The target is the PUA domain of glutamate 5-kinase from Syntrophus aciditrophicus.

Target sequence: RGVLSIDAGARTAILEEGKSLLPSGIVGVEGDFIVGDPVTCVDRDGVPLAKGLVNYSAPDIRKIMGLKTSRIEQVLGHK

Starting nanobody, numbered sequentially along the chain: EVQLVESGGGVVQPGGSLRLSCAASGFTISDYNLYWYRQAAGIERELIASILDDGTTSYVDSVKGRFTISRDNSENTMYLQMNSLRAEDTGLYYCTALSGVVVGAHGGRNPNYWGQGTLVTVSS

This is the structural model for those sequences.
């Protein structure tokens, strides 16, 4: 349903280290989606890298993308 | 026991072809994103091809048009068809599988499996 563009550090963390995608690694958001919807993670050139599920809606990701985890709770009122 | 086992590597002359296989056991590949990496001596390993769980494929420019990634969910196996091989394609080729990525506030881990690699040598 949506597309998340991610930075090089997030790409490595996801693909090689098996880590979750943190909002701090998101550099772009396209589409509308709600919690639990599938999204596609792409690099800055739009190349598809992985399919994922979001714990945030698209509007919430737009508020928190690029932020460290500690700031996310301050912005959204929850983690 | 979860395993990914690569096979099909070997020595070929430039311009030749090889087909690599990545057989999975202990899990079903259908819900996984699948990847091929290669690593030449002294260089960081490189993602060269991907096939997502919806069938979407992507390739790095250096292999585009020459390599084809595919998956056969009924055989629980992924393939890499390598044509028009060049000396710079020499390296250890790994297959990997990654379950769906969770986008969240905390770093968790998603199942991420790696094979041991199969060696491809292209030399004249």
């Amino acid at each position: 349903r949506g597309v998340l563009s991610i930075d090089a550090g997030a790409r490595t963390a996801i693909l090689e280290e098996g880590k979750s995608l943190l909002p701090s690694g998101i550099v772009g958001v396209e589409g509308d989606f709600i919690v639990g919807d599938p999204v596609t993670c792409v690099d800055r050139d739009g190349v598809p890298l992985a399919k994922g599920l979001v714990n945030y809606s698209a509007p919430d990701i737009r508020k928190i993308m690029g932020l460290k985890t500690s700031r996310i709770e301050q912005v959204l009122g929850h983690k | 026991e979860v395993q990914l086992v690569e096979s099909g590597g070997g020595v070929v002359q430039p311009g030749g072809s090889l087909r690599l296989s990545c057989a999975a056991s202990g899990f079903t590949i259908s819900d996984y994103n699948l990847y091929w990496y290669r690593q030449a001596a002294g260089i960081e390993r490189e993602l060269i091809a991907s096939i997502l769980d919806d069938g979407t494929t992507s390739y790095v420019d250096s292999v585009k048009g020459r390599f084809t990634i595919s998956r056969d969910n009924s055989e629980n196996t992924m393939y890499l068809q390598m044509n028009s091989l060049r000396a710079e394609d020499t390296g250890l080729y790994y297959c990997t599988a990654l379950s769906g990525v969770v986008v969240g506030a905390h770093g968790g881990r998603n199942p991420n499996y790696w094979g041991q690699g199969t060696l491809v040598t292209v030399s004249s």

All structures and effects on binding are computed predictions, and none has been measured.

The interaction made by the L52R variant is predicted to lose much of its strength against the starting sequence. Leu52, in the binder's CDR2, rests against target Ala50 and Lys51, and with arginine there the model finds no reliable binding mode. A long, positive side chain is probably a poor fit for this spot beside a lysine. The starting design remains the parent sequence.

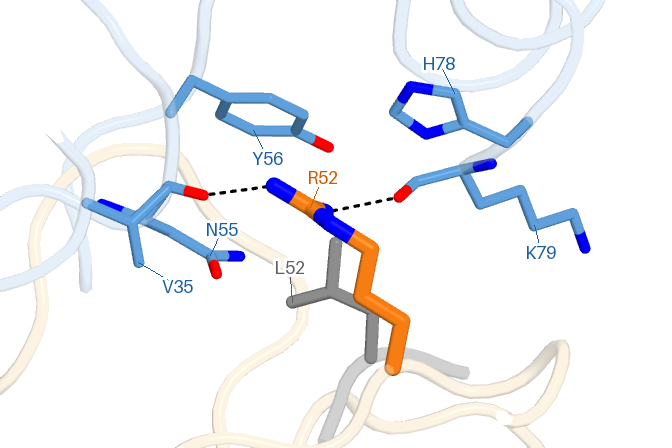
L52R with the earlier binder superimposed on the new pose, showing the old side chain in gray, the new one in orange and target Val35, Asn55, Tyr56, His78 and Lys79 in blue. These views use one predicted model apiece and draw its polar contacts as dashes; the text counts only contacts that most of the models share.

The N33D/H106N variant is predicted to bind the target far worse. In the parent sequence, Asn33 of CDR1 only grazes target Ala50 and Lys51, and His106 of CDR3 is similarly peripheral. The candidate cannot be placed with confidence, and these faint contacts do not explain why. It is discarded.

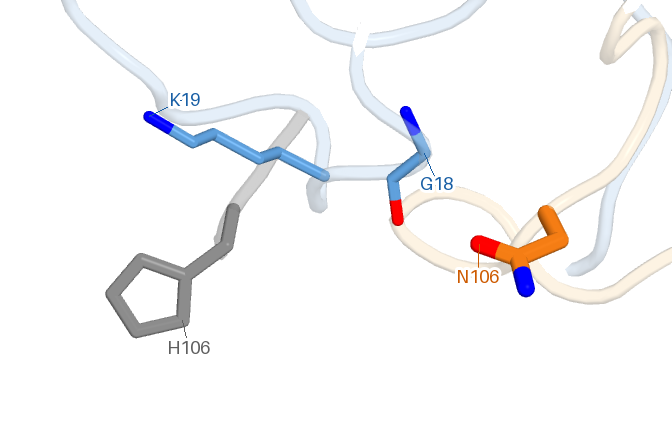
H106N near target Gly18 and Lys19, with the earlier binder superimposed.

Carrying N33D/G100H, the binder forms a modelled interaction that is stronger than that of the parent sequence. Both original residues hardly reach the target. Asp33 now lies against target Lys51 and hydrogen-bonds to its backbone, while His100 in CDR3 covers target Lys51 and Leu53, a surface that glycine leaves open. The two effects are not separated here, and the candidate becomes the parent sequence.

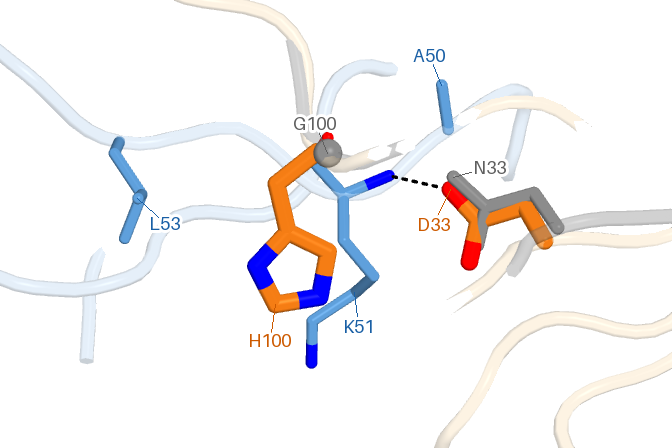
N33D/G100H with target Ala50, Lys51 and Leu53.

The interaction made by the H100G variant loses predicted strength against the parent sequence. The reversion removes this position's packing against target Lys51 and Leu53, and neighboring contacts with Lys51 rearrange. Since binder Asp33 is still present, the result points to the side chain at position 100 as a source of the preceding gain. His100 stays.

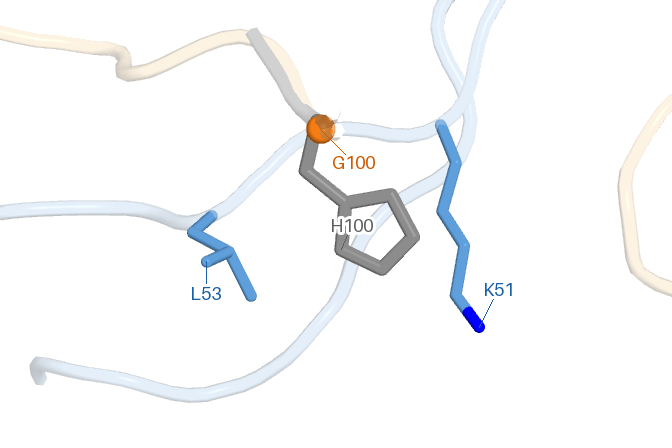
H100G beside target Lys51 and Leu53.

The D33N variant is expected to bind the target about as well as the parent sequence. Asn33 still leans on target Lys51, although the hydrogen bond to its backbone is gone. That bond and the negative charge thus appear dispensable when the binder has His100. The parent sequence keeps Asp33.

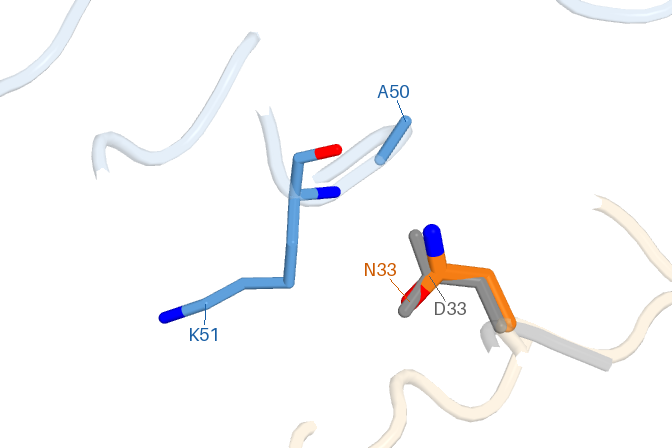
D33N next to target Ala50 and Lys51.

With V102L/V103W in CDR3, the binder forms a computed interaction that is weaker than that of the parent sequence. Trp103 keeps valine's backbone bonds to target Leu53 and Asn55 and reaches further, to Pro23, Ile26, Tyr56 and Ile61. However, position 102 exchanges its backbone pairing with target Leu21 for a bond to Ser20, and binder Leu52 and Ser58 lose their original contacts. The bulky indole may shift the binder, though neither substitution is isolated. Both are dropped.

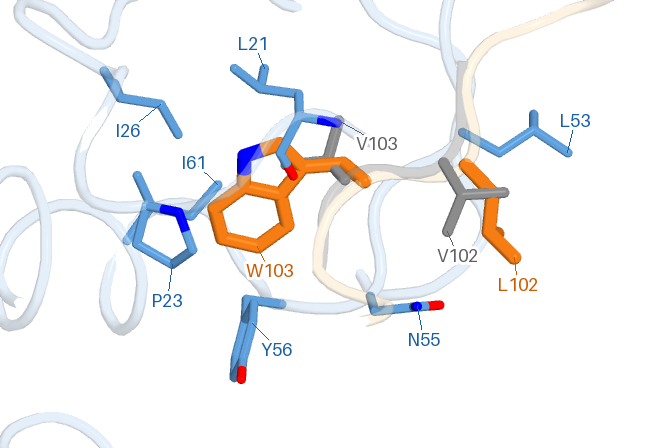
V102L/V103W among target Leu21, Pro23, Ile26, Leu53, Asn55, Tyr56 and Ile61.

The interaction made by the G108Y variant is predicted to keep the strength of the parent sequence. This CDR3 position pairs with target Ser20 through the backbone either way, and the ring adds no packing of its own. Nearby, binder Ala105 trades bonds to target Tyr56 and Thr69 for one to Ser20. Tyrosine appears tolerated but is not adopted.

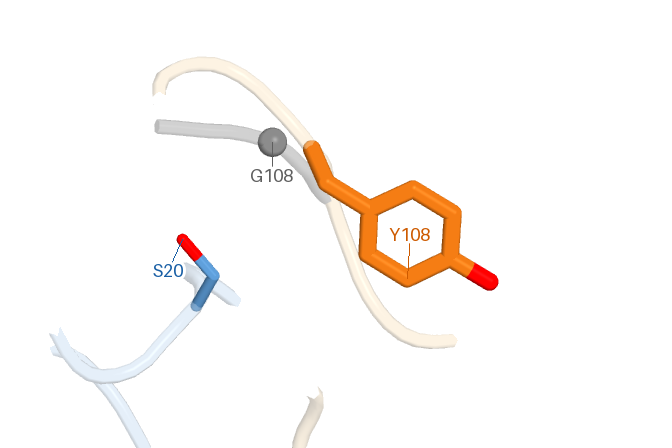
G108Y alongside target Ser20.

The L52G/G104L variant is predicted to bind the target far worse, with no dependable complex found. Gly52 gives up the side chain that meets target Ala50 and Lys51. Leu104 adds bulk where the CDR3 backbone bonds to target Leu21, a close approach that may need glycine's small size or flexibility. Either substitution could be responsible, and neither is kept.

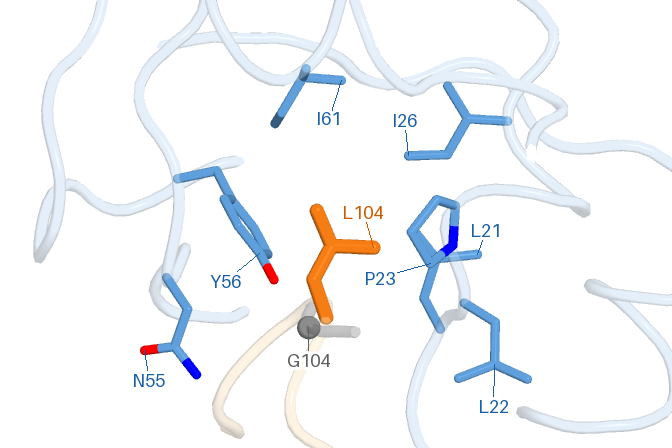
G104L with target Leu21, Leu22, Pro23, Ile26, Asn55, Tyr56 and Ile61.

Carrying D33N/H100K, the binder forms a predicted interaction that matches that of the parent sequence. Position 33 moves its contact from target Lys51 to Ala50, and binder Lys100 retains the packing against target Leu53 but not Lys51. The aliphatic stretch of lysine plausibly stands in for the histidine ring, suggesting that covering Leu53 matters more than the exact side chain. The parent sequence is unchanged.

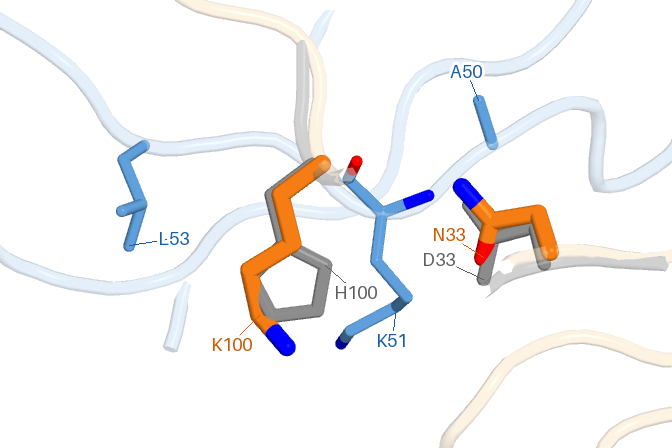
D33N/H100K beside target Ala50, Lys51 and Leu53.

The interaction made by the V101Y/N112Y variant loses much of its computed strength against the parent sequence. Val101 of CDR3 nestles against target Ile14, Ser20 and Leu21 while pairing with the backbones of Lys51 and Leu53, whereas binder Asn112 makes little contact. The candidate has no trustworthy placement and is dropped. Crowding at 101 is a likely cause, although an effect at 112 cannot be excluded.

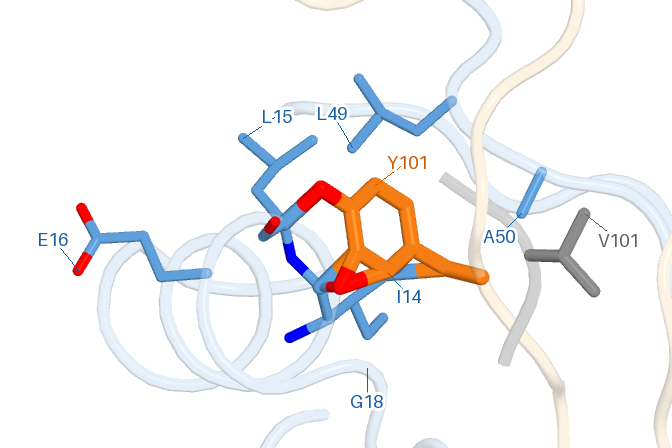
V101Y near target Ile14, Leu15, Glu16, Gly18, Leu49 and Ala50, with the earlier binder superimposed.

The A105Y variant is expected to bind the target about as well as the parent sequence. In CDR3, Ala105 touches target Ile72 and bonds through its backbone to target Tyr56 and Thr69. Tyrosine packs against these residues and Lys79, but those bonds disappear, as do some from the loop to target Ser20. Gains and losses seem to cancel, and Ala105 is retained.

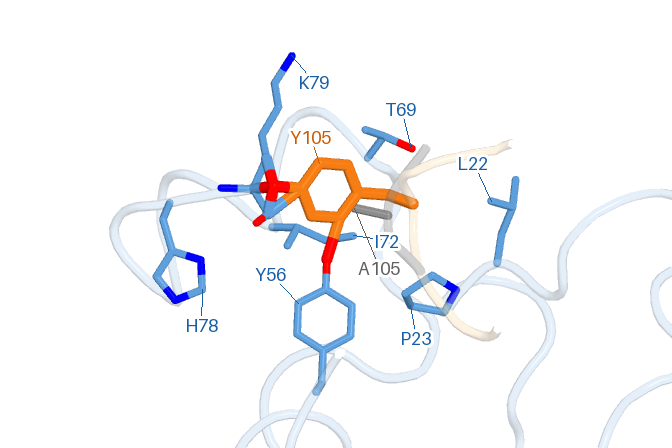
A105Y amid target Tyr56, Thr69, Ile72 and Lys79.

With V102Q, the binder forms a modelled interaction that is slightly stronger than that of the parent sequence. Gln102 makes the same backbone pairing with target Leu21 as valine, so its own contacts do not explain the gain. A small adjustment of the loop may contribute, as binder Val103 adds a backbone bond to target Asn55. V102Q joins the parent sequence.

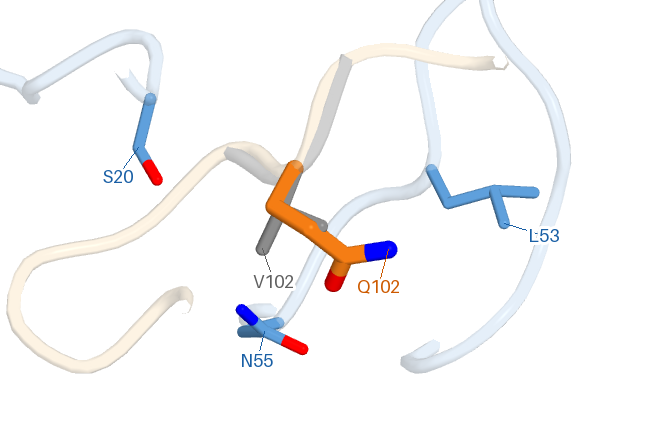
V102Q with target Ser20, Leu53 and Asn55.

The interaction made by the V101F/G104F variant is predicted to lose strength against the parent sequence. Phe101 reaches target Cys41 but loses the backbone bond to Lys51. Phe104 meets target Pro23, Tyr56 and Ile72, yet neither it nor binder Gln102 still pairs with target Leu21. The added packing apparently fails to repay the lost backbone bonds, and the candidate is set aside.

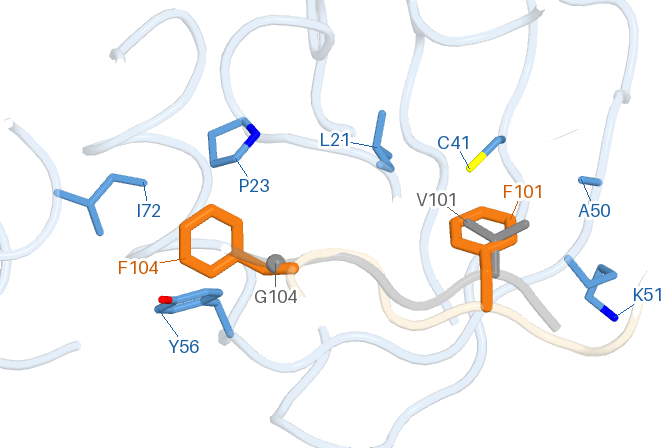
V101F/G104F among target Leu21, Pro23, Cys41, Ala50, Lys51, Tyr56 and Ile72.

The L52V/G107H variant is expected to bind the target worse. The shorter Val52 only skims target Ala50 and Lys51, and the salt bridge from binder Asp54 to that lysine is lost. Position 107 in CDR3 scarcely meets target Ser20 with either residue. The shortening at 52 is therefore the likelier cause, although it is not tested alone. Neither substitution is kept.

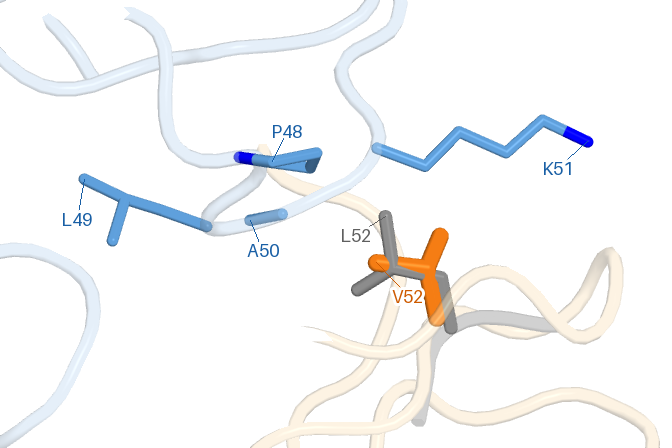
L52V facing target Pro48, Leu49, Ala50 and Lys51.

Carrying V101F alone, the binder forms a computed interaction that is weaker than that of the parent sequence. The ring again extends to target Cys41, the backbone bond to target Lys51 again breaks, and binder His100 comes away from target Leu53. The bulk of phenylalanine probably disturbs the pairing of CDR3 with the target strand. Val101 stays.

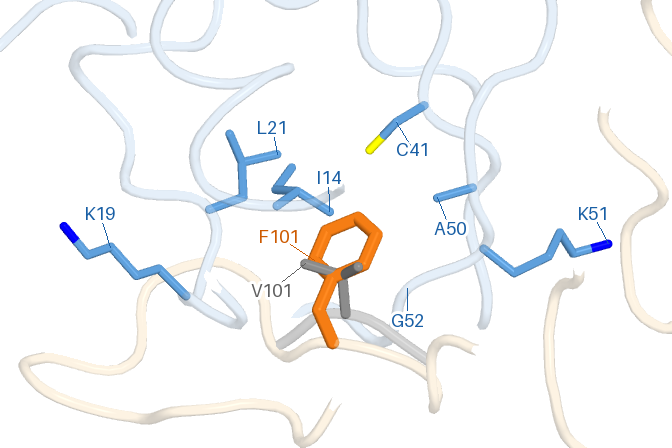
V101F with target Ile14, Leu21, Cys41, Ala50, Lys51 and Gly52.

The interaction made by the N110Q variant gains a little predicted strength over the parent sequence. This CDR3 residue keeps its backbone pairing with target Gly18 and adds side-chain hydrogen bonds to the backbones of Gly18 and Lys19. The extra methylene presumably helps the amide reach that loop. The substitution is carried forward.

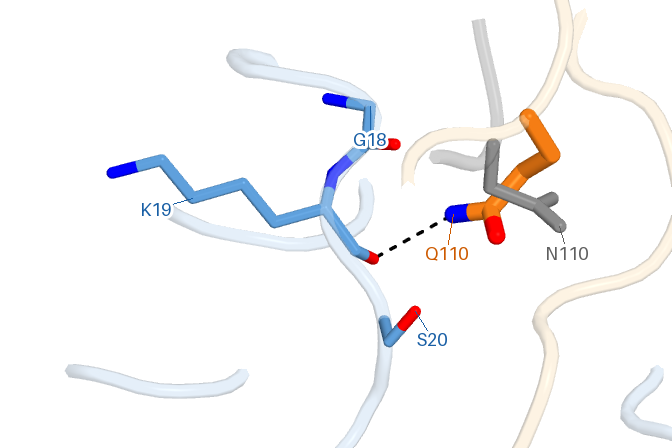
N110Q beside target Gly18, Lys19 and Ser20.

The V101L variant is predicted to bind the target far worse. No credible bound arrangement emerges, so new contacts cannot be assessed. Together with the aromatic substitutions, this suggests that the site by target Ile14 and Leu21 favors a compact, beta-branched residue, and that hydrophobicity alone is insufficient. Valine is retained.

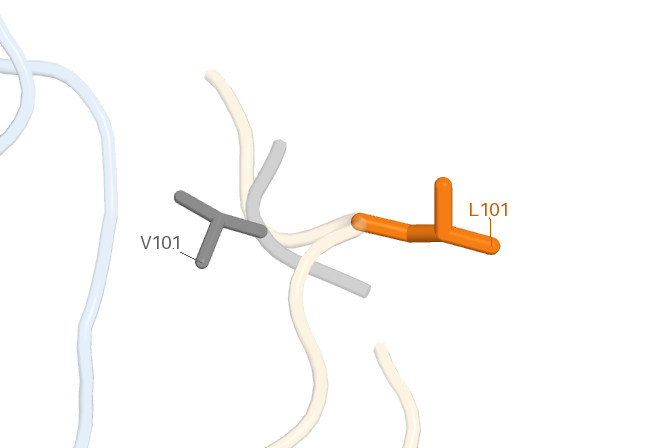
V101L with the earlier binder superimposed on the new pose.

With H106N/N112L, the binder forms a modelled interaction that is stronger than that of the parent sequence. Asn106 gives up histidine's contact with target Thr69 and merely brushes Ser20. Near the end of CDR3, Leu112 forfeits asparagine's bond to the backbone of target Leu15 but packs against Glu16 and Glu17 as well as Gly18. Binder Leu98 also regains contact with target Ile14. Better coverage of the helix end is a plausible cause, but neither substitution is isolated. Both are kept.

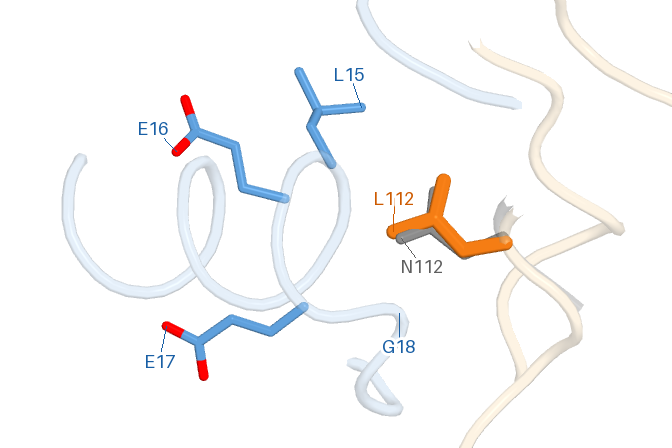
N112L against target Leu15, Glu16, Glu17 and Gly18.

The best design overall carries N33D/G100H/V102Q/H106N/N110Q/N112L. It is predicted to bind far better than the starting nanobody, with moderate confidence in the modelled interface.

Final sequence: EVQLVESGGGVVQPGGSLRLSCAASGFTISDYDLYWYRQAAGIERELIASILDDGTTSYVDSVKGRFTISRDNSENTMYLQMNSLRAEDTGLYYCTALSHVQVGANGGRQPLYWGQGTLVTVSS

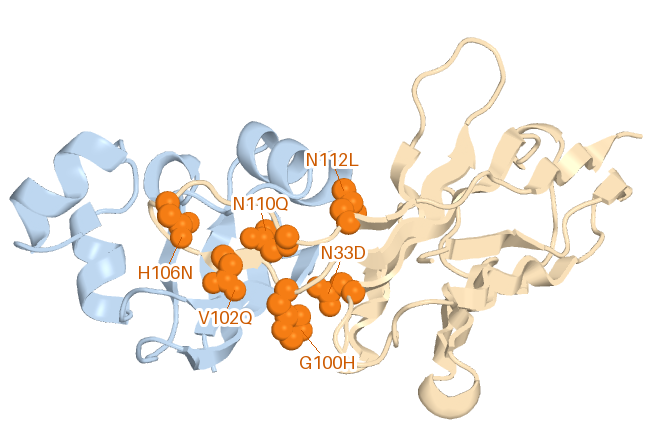
The final complex, with the target in pale blue, the binder in pale orange and the side chains that differ from the start as orange spheres.

The predictions favor a binder whose CDR3 residues 101 to 104 pair through their backbone with target Leu21, Lys51, Leu53 and Asn55, with compact valines at 101 and 103 and glycine at 104. Around this core, they favor a side chain at 100 that covers target Leu53, such as histidine or lysine, and, slightly, glutamine at 102 and 110. Leucine at 112, over the end of the target helix, is favored in combination with asparagine at 106. Outside CDR3, binder Leu52 and Asp54 supply packing and a salt bridge at target Lys51, while binder Tyr35, Tyr37 and Trp114, which are not varied, lie against target Leu15 and Glu16.

The predictions disfavor larger residues at 101 and arginine at 52. Shortening residue 52 or enlarging 103 or 104 also appears best avoided, although that evidence comes from paired substitutions. Extra side-chain contact is not expected to help when it costs the backbone hydrogen bonds of residues 101 to 104.